# Reading a nanobody interface through its mutants

The target is a DUF1801 domain-containing protein from a Chloroflexota bacterium.

Target sequence: MADSAALEAGVNRLLEEHPPGLQAIERALRATIQAAFPSAIEQVDFGNKLIAFGHSMKIRGLLFAIIAHKEHVNLQLADGADLADPTGLIEGTGKRIRHVKIRSVEAASSPGVVALILAQLAARPAA

Starting nanobody, numbered sequentially along its chain: DVQLVESGGGLVQPGGSLRLSCAASESIFRGSVMAWYRQGPGEQRELVAVILITGTGFYADSVKGRFTISRDNAKNMVYLLMSNLRPEDTAVYYCNRVFGRPWGQGTQVTVSS

A model of the two together, with the target as the first chain:
């Protein structure tokens, strides 16, 4: 209970720094991840200005991050280079880590984004 | 060897409603996130809606507010309730698990005045 309240306060504090449109996208994407990944361990990283999700907070356990940019929100995918992406949503050039640019609340809750979250979960199951 | 059977399609006027059904084998359905896709004439198959094991649904923007996906885990059934149908909803509709293969035969929905 105290940990949950601290998490919510941290999320609110991180997101308050962002324009209202980006806040709305970040909250929608967070809700989508929570729905698809209810067992997620979630942490606000103020130093890197992101919300991390994983089976644990160790590097091997991290799966997703929500990262705000000037005009969009990135959904970071730990194994994005290896995921099936039939609609071409995944961008980036990293060896493993890739991202999806989310530009609207509607996109944050789209079935295409849910499908990629599920693909990442399947690629890196709990140990 | 038929593992997915879509049904409930038909000819309907704009503004009308249809309820699609998908009977899935247990091997496809059990523990799976299920989806409805559609493919219009000359188009690529597109993801229309996804339903989590918990019953939470997610929808393409073009159908949000008009379509409702649901599931019956005891019967291995997935449904798509389509309301306020438009001509652009004309397509063959398919169900599957997300990224699943192979496809069923689908069910044709035609929205025409």
């Amino acid at each position: 209970m105290a940990d949950s309240a601290a998490l919510e306060a941290g999320v609110n504090r991180l997101l308050e720094e962002h324009p209202p449109g980006l806040q709305a996208i970040e909250r929608a994407l967070r809700a989508t991840i929570q729905a698809a990944f209810p067992s997620a361990i979630e942490q606000v990283d103020f130093g890197n200005k992101l919300i991390a999700f994983g089976h644990s907070m160790k590097i091997r356990g991290l799966l997703f991050a929500i990262i705000a940019h000037k005009e969009h929100v990135n959904l970071q995918l730990a194994d994005g280079a290896d995921l099936a992406d039939p609609t071409g949503l995944i961008e980036g050039t990293g060896k493993r880590i890739r991202h999806v640019k989310i530009r609207s609340v509607e996109a944050a809750s789209s079935p295409g984004v849910v499908a990629l979250i599920l693909a990442q979960l399947a690629a890196r199951p709990a140990a | 060897d038929v593992q997915l059977v879509e049904s409930g399609g038909g000819l309907v006027q704009p503004g009308g409603s249809l309820r699609l059904s998908c009977a899935a084998s247990e091997s496809i359905f059990r523990g799976s996130v299920m989806a409805w896709y559609r493919q219009g004439p000359g188009e690529q198959r597109e993801l229309v809606a996804v339903i989590l094991i918990t019953g939470t649904g997610f929808y393409a923007d073009s159908v949000k507010g008009r379509f409702t996906i649901s599931r019956d885990n005891a019967k291995n059934m997935v449904y798509l309730l389509m309301s306020n149908l438009r001509p652009e909803d004309t397509a063959v509709y398919y169900c599957n698990r997300v990224f699943g293969r192979p496809w069923g035969q689908g069910t044709q929905v035609t929205v025409s005045s």

Nothing here is measured: all structures and effects on binding are a model's predictions.

## 1. V50I/L52I/F58Y

Three conservative swaps change the binder's CDR2. In the starting design, V50 rests on target P111, L52 on target A35, and F58 on target T32, S109 and V114.

The mutant is predicted to impair binding severely, so the starting design remains the incumbent, the best so far. No reliable bound arrangement emerges. Similar chemistry evidently does not guarantee a similar fit, though no single swap can be blamed.

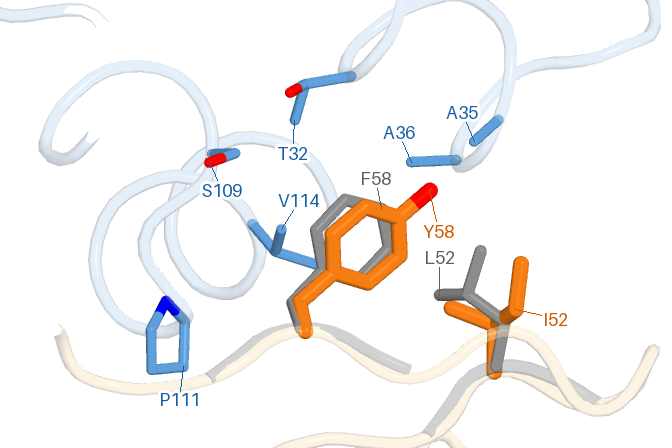
Binder F58Y and L52I overlaid on the incumbent's pose near target T32, A35, P111 and V114, with old side chains gray, new ones orange and target residues blue. Throughout, dashed lines are the polar contacts of just the one model drawn; the discussion ignores those that don't recur across predictions.

## 2. G31N/G57A/V98L

Binder G31 in CDR1 and G57 in CDR2 make no lasting contact with the target, while V98 in CDR3 lies against target A115.

Together the swaps are predicted to impair binding, and they are dropped. Binder L98 reaches target L118 as well as A115, and the other two positions stay out of contact. The added contact does not explain the loss; replacing glycines might strain the backbone.

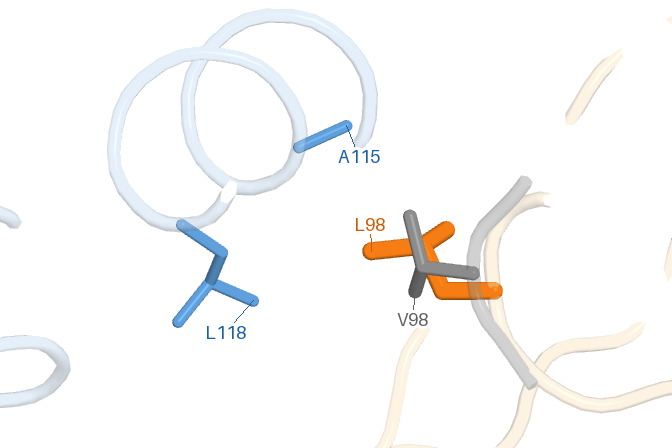
Binder V98L beside target A115 and L118.

## 3. V33A

Binder V33, in CDR1, presses against L118 on a target helix. Alanine removes both of its methyl branches.

This swap is predicted to improve binding greatly, and the mutant becomes the incumbent. Binder A33 only grazes target L118, which now meets binder L52, while binder F58 loses target T32. The branched valine probably crowds L118, and trimming it may let neighboring side chains settle better.

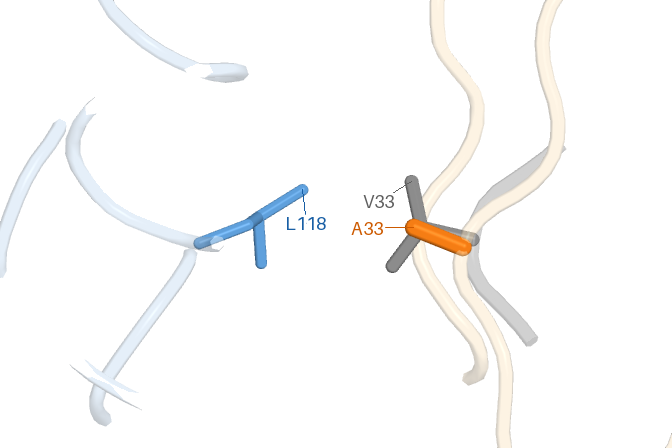
Binder V33A beside target L118.

## 4. T56I/Y59L/F99Y

In the binder's CDR2, T56 has no steady partner and Y59 brushes target P111. In its CDR3, F99 lies against target P86, A115, L116 and A119.

The combination is predicted to improve binding and is carried forward. Binder I56 lightly touches target A35, L59 still brushes P111, and Y99 meets target A84, A115 and A119. Binder F58 also regains target T32. A more hydrophobic residue near A35 may help, but the three effects cannot be separated.

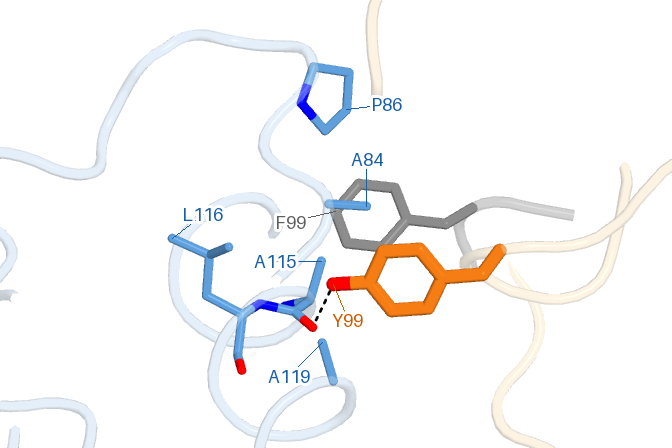
Binder F99Y among target A84, P86, A115, L116 and A119.

## 5. M34L

Leucine replaces the binder's M34, a CDR1 residue with no persistent target contact.

Predicted binding is essentially unchanged, and the incumbent keeps its methionine. Binder L34 also stays clear of the target, although binder I56 sits more firmly on target A35. This position usually faces a nanobody's core, where either hydrophobic side chain may serve.

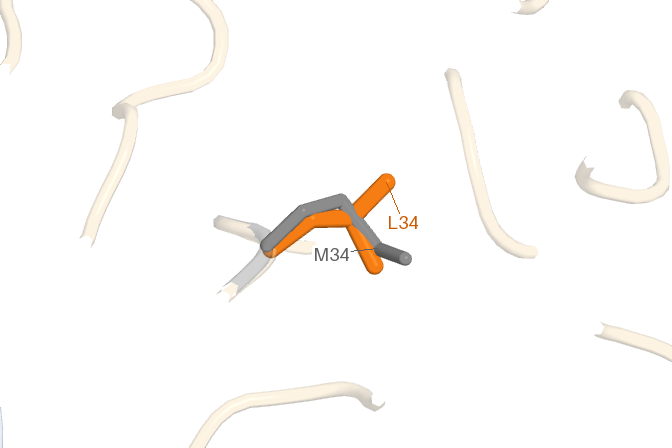
Binder M34L, with no target residue near enough to draw.

## 6. I53A/L59Y/Y99N

These swaps shorten binder I53, a CDR2 residue without a steady partner, restore tyrosine at 59, where leucine skims target P111, and replace Y99, which contacts target A84, A115 and A119.

The mutant is predicted to improve binding and takes over as incumbent. Binder N99 hydrogen-bonds to the backbone of target A115, and binder V98 gains target L118. Meanwhile binder L52 loses L118, and F58 loses target T32. A compact amide may suit this helix better than a large ring, though the accompanying swaps could contribute.

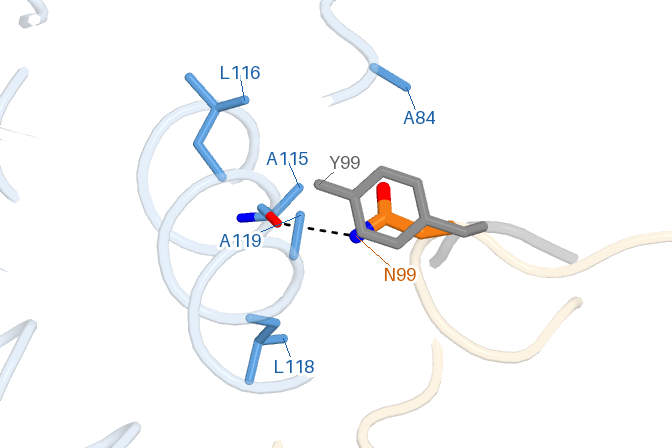
Binder Y99N near target A84, A115, L118 and A119.

## 7. V50W/L52I/Y59R

The binder's V50 sits on target P111, with Y59 at the edge of the same proline and L52 against target A35.

Swapping all three is predicted to impair binding sharply, and the incumbent stands. The mutant cannot be placed on the target with confidence. Tryptophan may be too large for the space over P111, but the other swaps may share the blame.

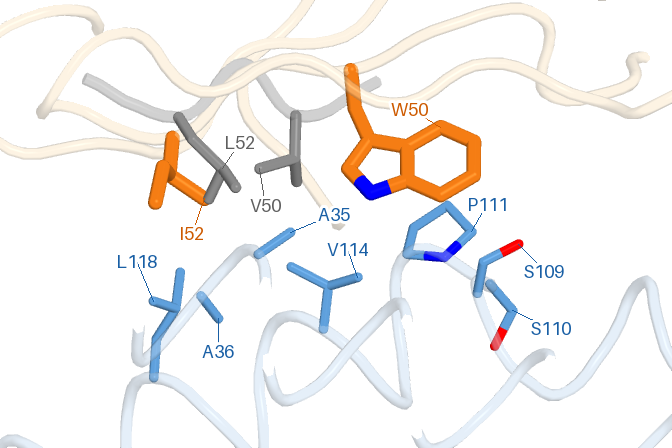
Binder L52I and V50W near target A35, P111, V114 and L118.

## 8. V50G/Y59M/N99R

Here the swaps replace binder V50 and Y59, in firm and light contact respectively with target P111, and N99, which bonds to the backbone of target A115.

The set is predicted to impair binding heavily and is discarded. With no dependable pose, the reasons are conjecture: glycine could leave a hollow over P111, and arginine may be too long to reproduce the asparagine's hydrogen bond.

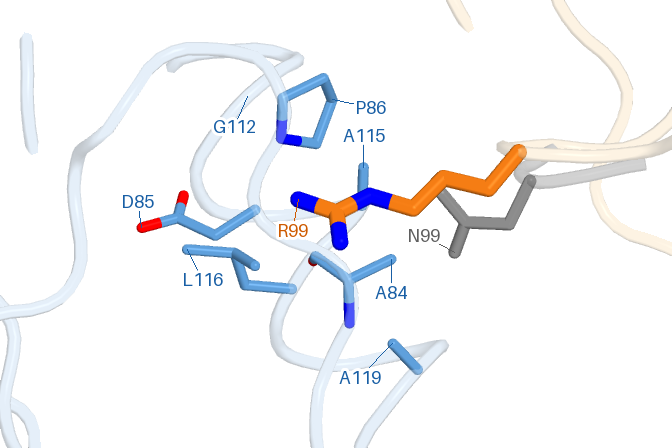
Binder N99R overlaid on the incumbent's pose near target D85, P86, A115 and A119.

## 9. L52I

Binder L52, which rests on target A35, is exchanged for its isomer.

On its own, this swap is predicted to impair binding, so leucine stays. Binder I52 still meets A35, and the contacts alone do not explain the difference. Isoleucine branches closer to the backbone, which may fit less comfortably here. That cost may also contribute to mutants 1 and 7.

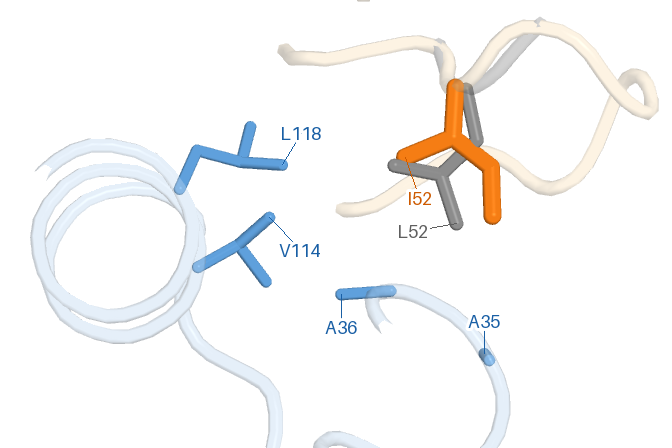
Binder L52I beside target A35, A36, V114 and L118.

## 10. I56V/F58Q/N99Y

In the incumbent, I56 grazes target A35, F58 covers target S109, P111 and V114, and N99 bonds to target A115.

These swaps are predicted to impair binding greatly, and none is kept. No trustworthy complex is obtained. Since tyrosine at 99 is tolerated in mutant 4, suspicion falls more on F58Q, which offers a flexible polar side chain to a mostly nonpolar patch.

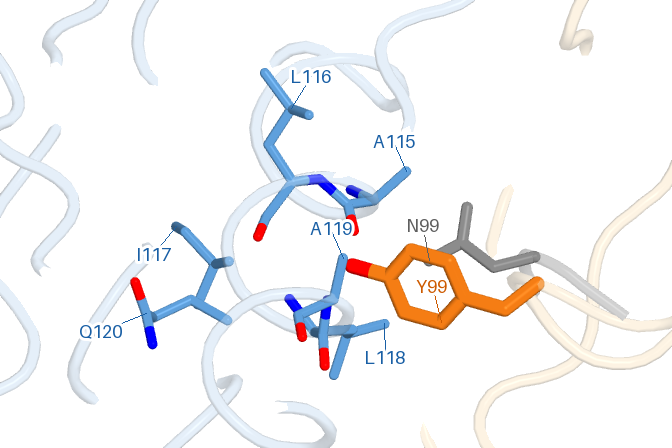
Binder N99Y overlaid on the incumbent's pose near target A115, L116, L118 and A119.

## 11. V50I/L52H/N99E

This mutant alters binder V50 on target P111, L52 on target A35, and N99 at the backbone of target A115.

It is predicted to impair binding severely, leaving the incumbent in place. The nanobody adopts a different pose: I50 skims target L118, H52 meets target A36, V114 and L118, and E99 contacts target H55 and hydrogen-bonds to the backbone of target A126. These new contacts appear to be a poor substitute for the original arrangement.

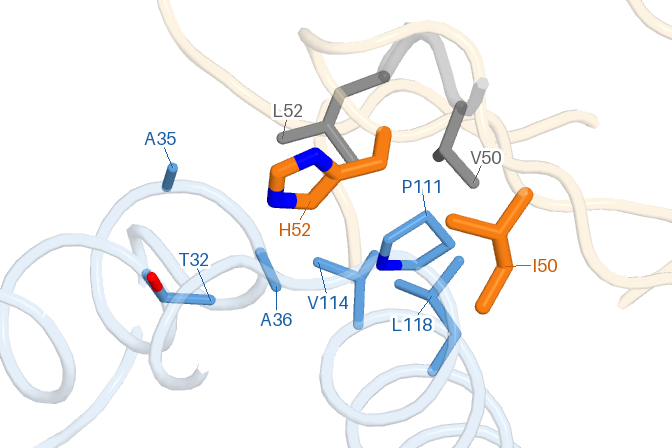
Binder L52H and V50I with target A35, A36, P111, V114 and L118.

## 12. A33V/V98L/N99F

Three binder side chains grow: A33, which just reaches target L118; V98, which lies on target A115 and L118; and N99, the hydrogen-bond partner of A115.

The enlargement is predicted to impair binding strongly and is rejected. Binder V33 presses on L118, while L98 and F99 contact A115 without the hydrogen bond. Elsewhere, binder I56 settles on target A35, D61 gains target E106, and F58 trades target P111 for T32. Renewed crowding at 33 would agree with mutant 3, although the CDR3 swaps may add to the cost.

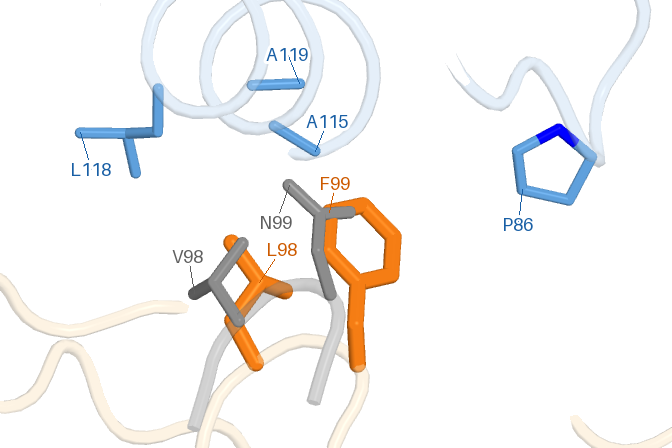
Binder N99F and V98L near target P86, A115, L118 and A119.

## 13. N99V

Valine replaces binder N99, whose amide bonds to the backbone of target A115.

The swap is predicted to impair binding, and asparagine is retained. Binder V99 lies against target A119 and binder L52 regains target L118, but the hydrogen bond is gone. This isolated change suggests that the short polar side chain is worth more here than valine's nonpolar contact.

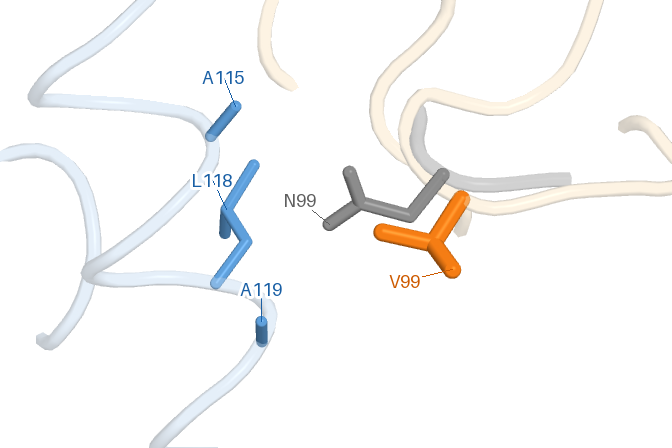
Binder N99V beside target A115, L118 and A119.

## 14. I56L/F58L/Y59H

Binder F58 spans target S109, P111 and V114, flanked by I56 and Y59 in marginal contact with target A35 and P111.

The incumbent stays, because the mutant is predicted to impair binding by a wide margin. Binder L56 and H59 keep the light contacts, but L58 reaches only target V114. Losing the broad aromatic face at 58 is the likeliest cause, though it is not tested alone.

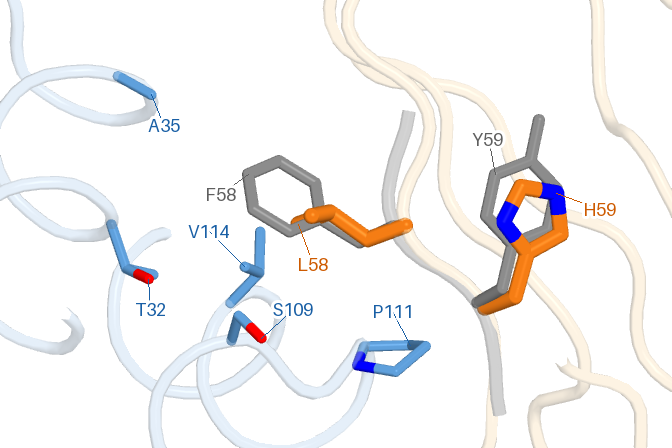
Binder F58L and Y59H near target S109, P111 and V114.

## 15. A33P/V50I/N99A

Before these swaps, binder A33 brushes target L118, V50 sits on target P111, and N99 bonds to target A115.

Binding is predicted to stay about level, and the incumbent is kept. Binder P33 and L52 both lie against L118, and I50 extends over target P111, V114 and A115. Binder A99 has no stable contact, and F58 loses P111. Added packing may offset the missing hydrogen bond. Proline's compact ring also suggests that contact with L118 is acceptable when the shape suits.

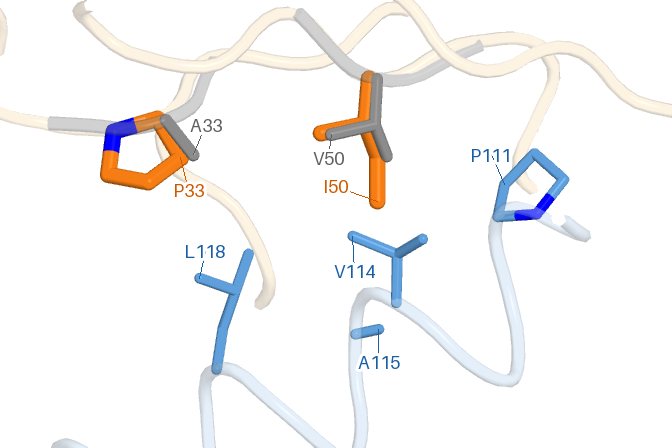
Binder V50I and A33P beside target P111, V114, A115 and L118.

## 16. A33R/I56L/F58P

The swaps fall on binder A33 and I56, lightly touching target L118 and A35, and on F58, which covers target S109, P111 and V114.

They are predicted to impair binding drastically and are not adopted. No convincing pose is found. Arginine would bring bulk and charge to a tight nonpolar spot, while proline at 58 would remove the aromatic ring and could distort the strand.

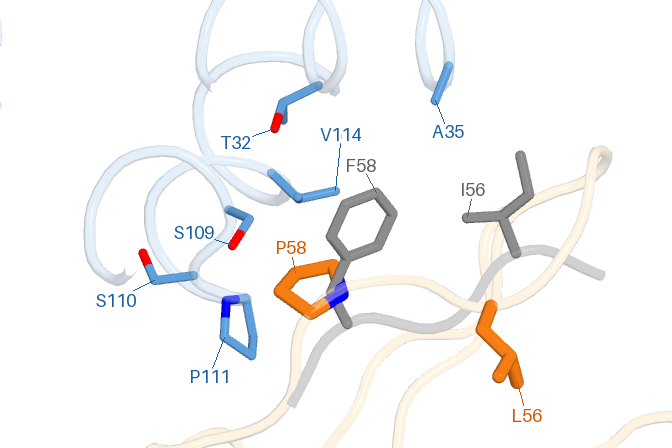
Binder F58P and I56L overlaid on the incumbent's pose near target A35, S109, P111 and V114.

## 17. A33I

Isoleucine replaces binder A33, at the fringe of target L118.

This lone swap is predicted to impair binding severely, so alanine remains. The nanobody no longer has a well-defined placement. Isoleucine, like valine, branches at the beta carbon, and the result supports the inference that such bulk collides with L118.

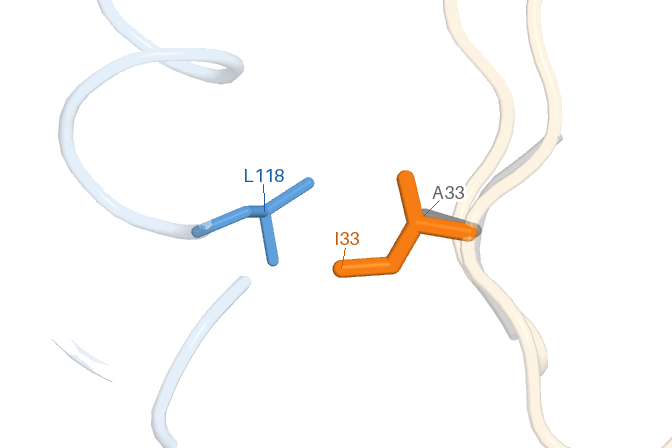
Binder A33I overlaid on the incumbent's pose beside target L118.

## 18. V50A/I56V/Y59W

Binder V50, on target P111, and I56, just touching target A35, both shrink. Binder Y59, at the rim of P111, grows.

The mutant is predicted to impair binding greatly and is set aside. Its pose is too uncertain to interpret. Alanine may cover P111 poorly, as proposed for glycine in mutant 8, but the other swaps cannot be excluded.

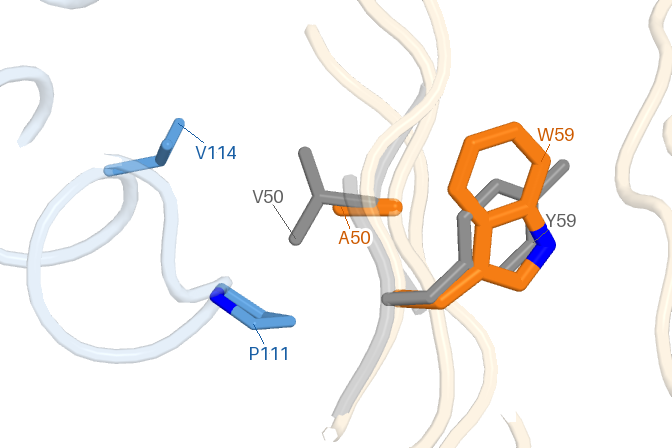
Binder V50A and Y59W overlaid on the incumbent's pose near target P111 and V114.

## The resulting design and what the target wants

The best design overall is mutant 6, which differs from the start by V33A/I53A/T56I/F99N. It is predicted to bind far better than the starting nanobody, with a confidently modelled interface.

Final sequence: DVQLVESGGGLVQPGGSLRLSCAASESIFRGSAMAWYRQGPGEQRELVAVILATGIGFYADSVKGRFTISRDNAKNMVYLLMSNLRPEDTAVYYCNRVNGRPWGQGTQVTVSS

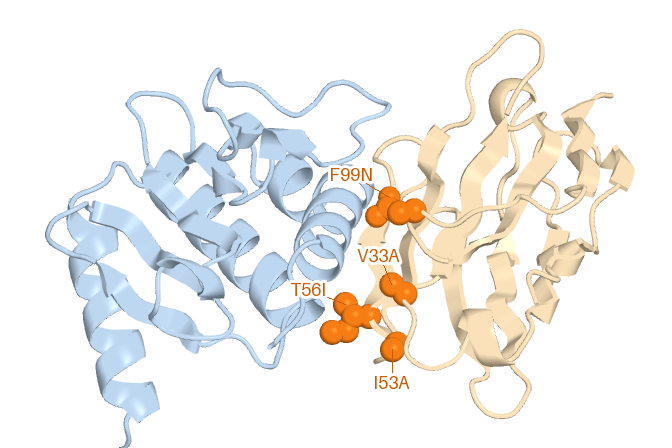
The final complex, with the target pale blue, the binder pale orange and side chains that differ from the start as orange spheres.

The predictions favor a closely fitted, mostly nonpolar surface against the target's helices. Binder framework residue L47 and a medium-sized aliphatic side chain at 50 cover target P111. Leucine at 52 meets target A35 and is preferred to isoleucine. Phenylalanine at 58 spans target S109, P111 and V114; every mutant replacing it fares much worse, although each carries other swaps too. In CDR3, V98 lies on target A115 and L118, and N99 supplies a hydrogen bond to the A115 backbone that appears useful but not indispensable.

The clearest predicted preference is for a compact residue, alanine, at binder position 33 opposite target L118. The predictions argue against valine or isoleucine there and, less directly, against arginine at 33, very small or very large residues at 50, and leucine at 98. They favor side chains that fit the available space over those that merely touch more of the target.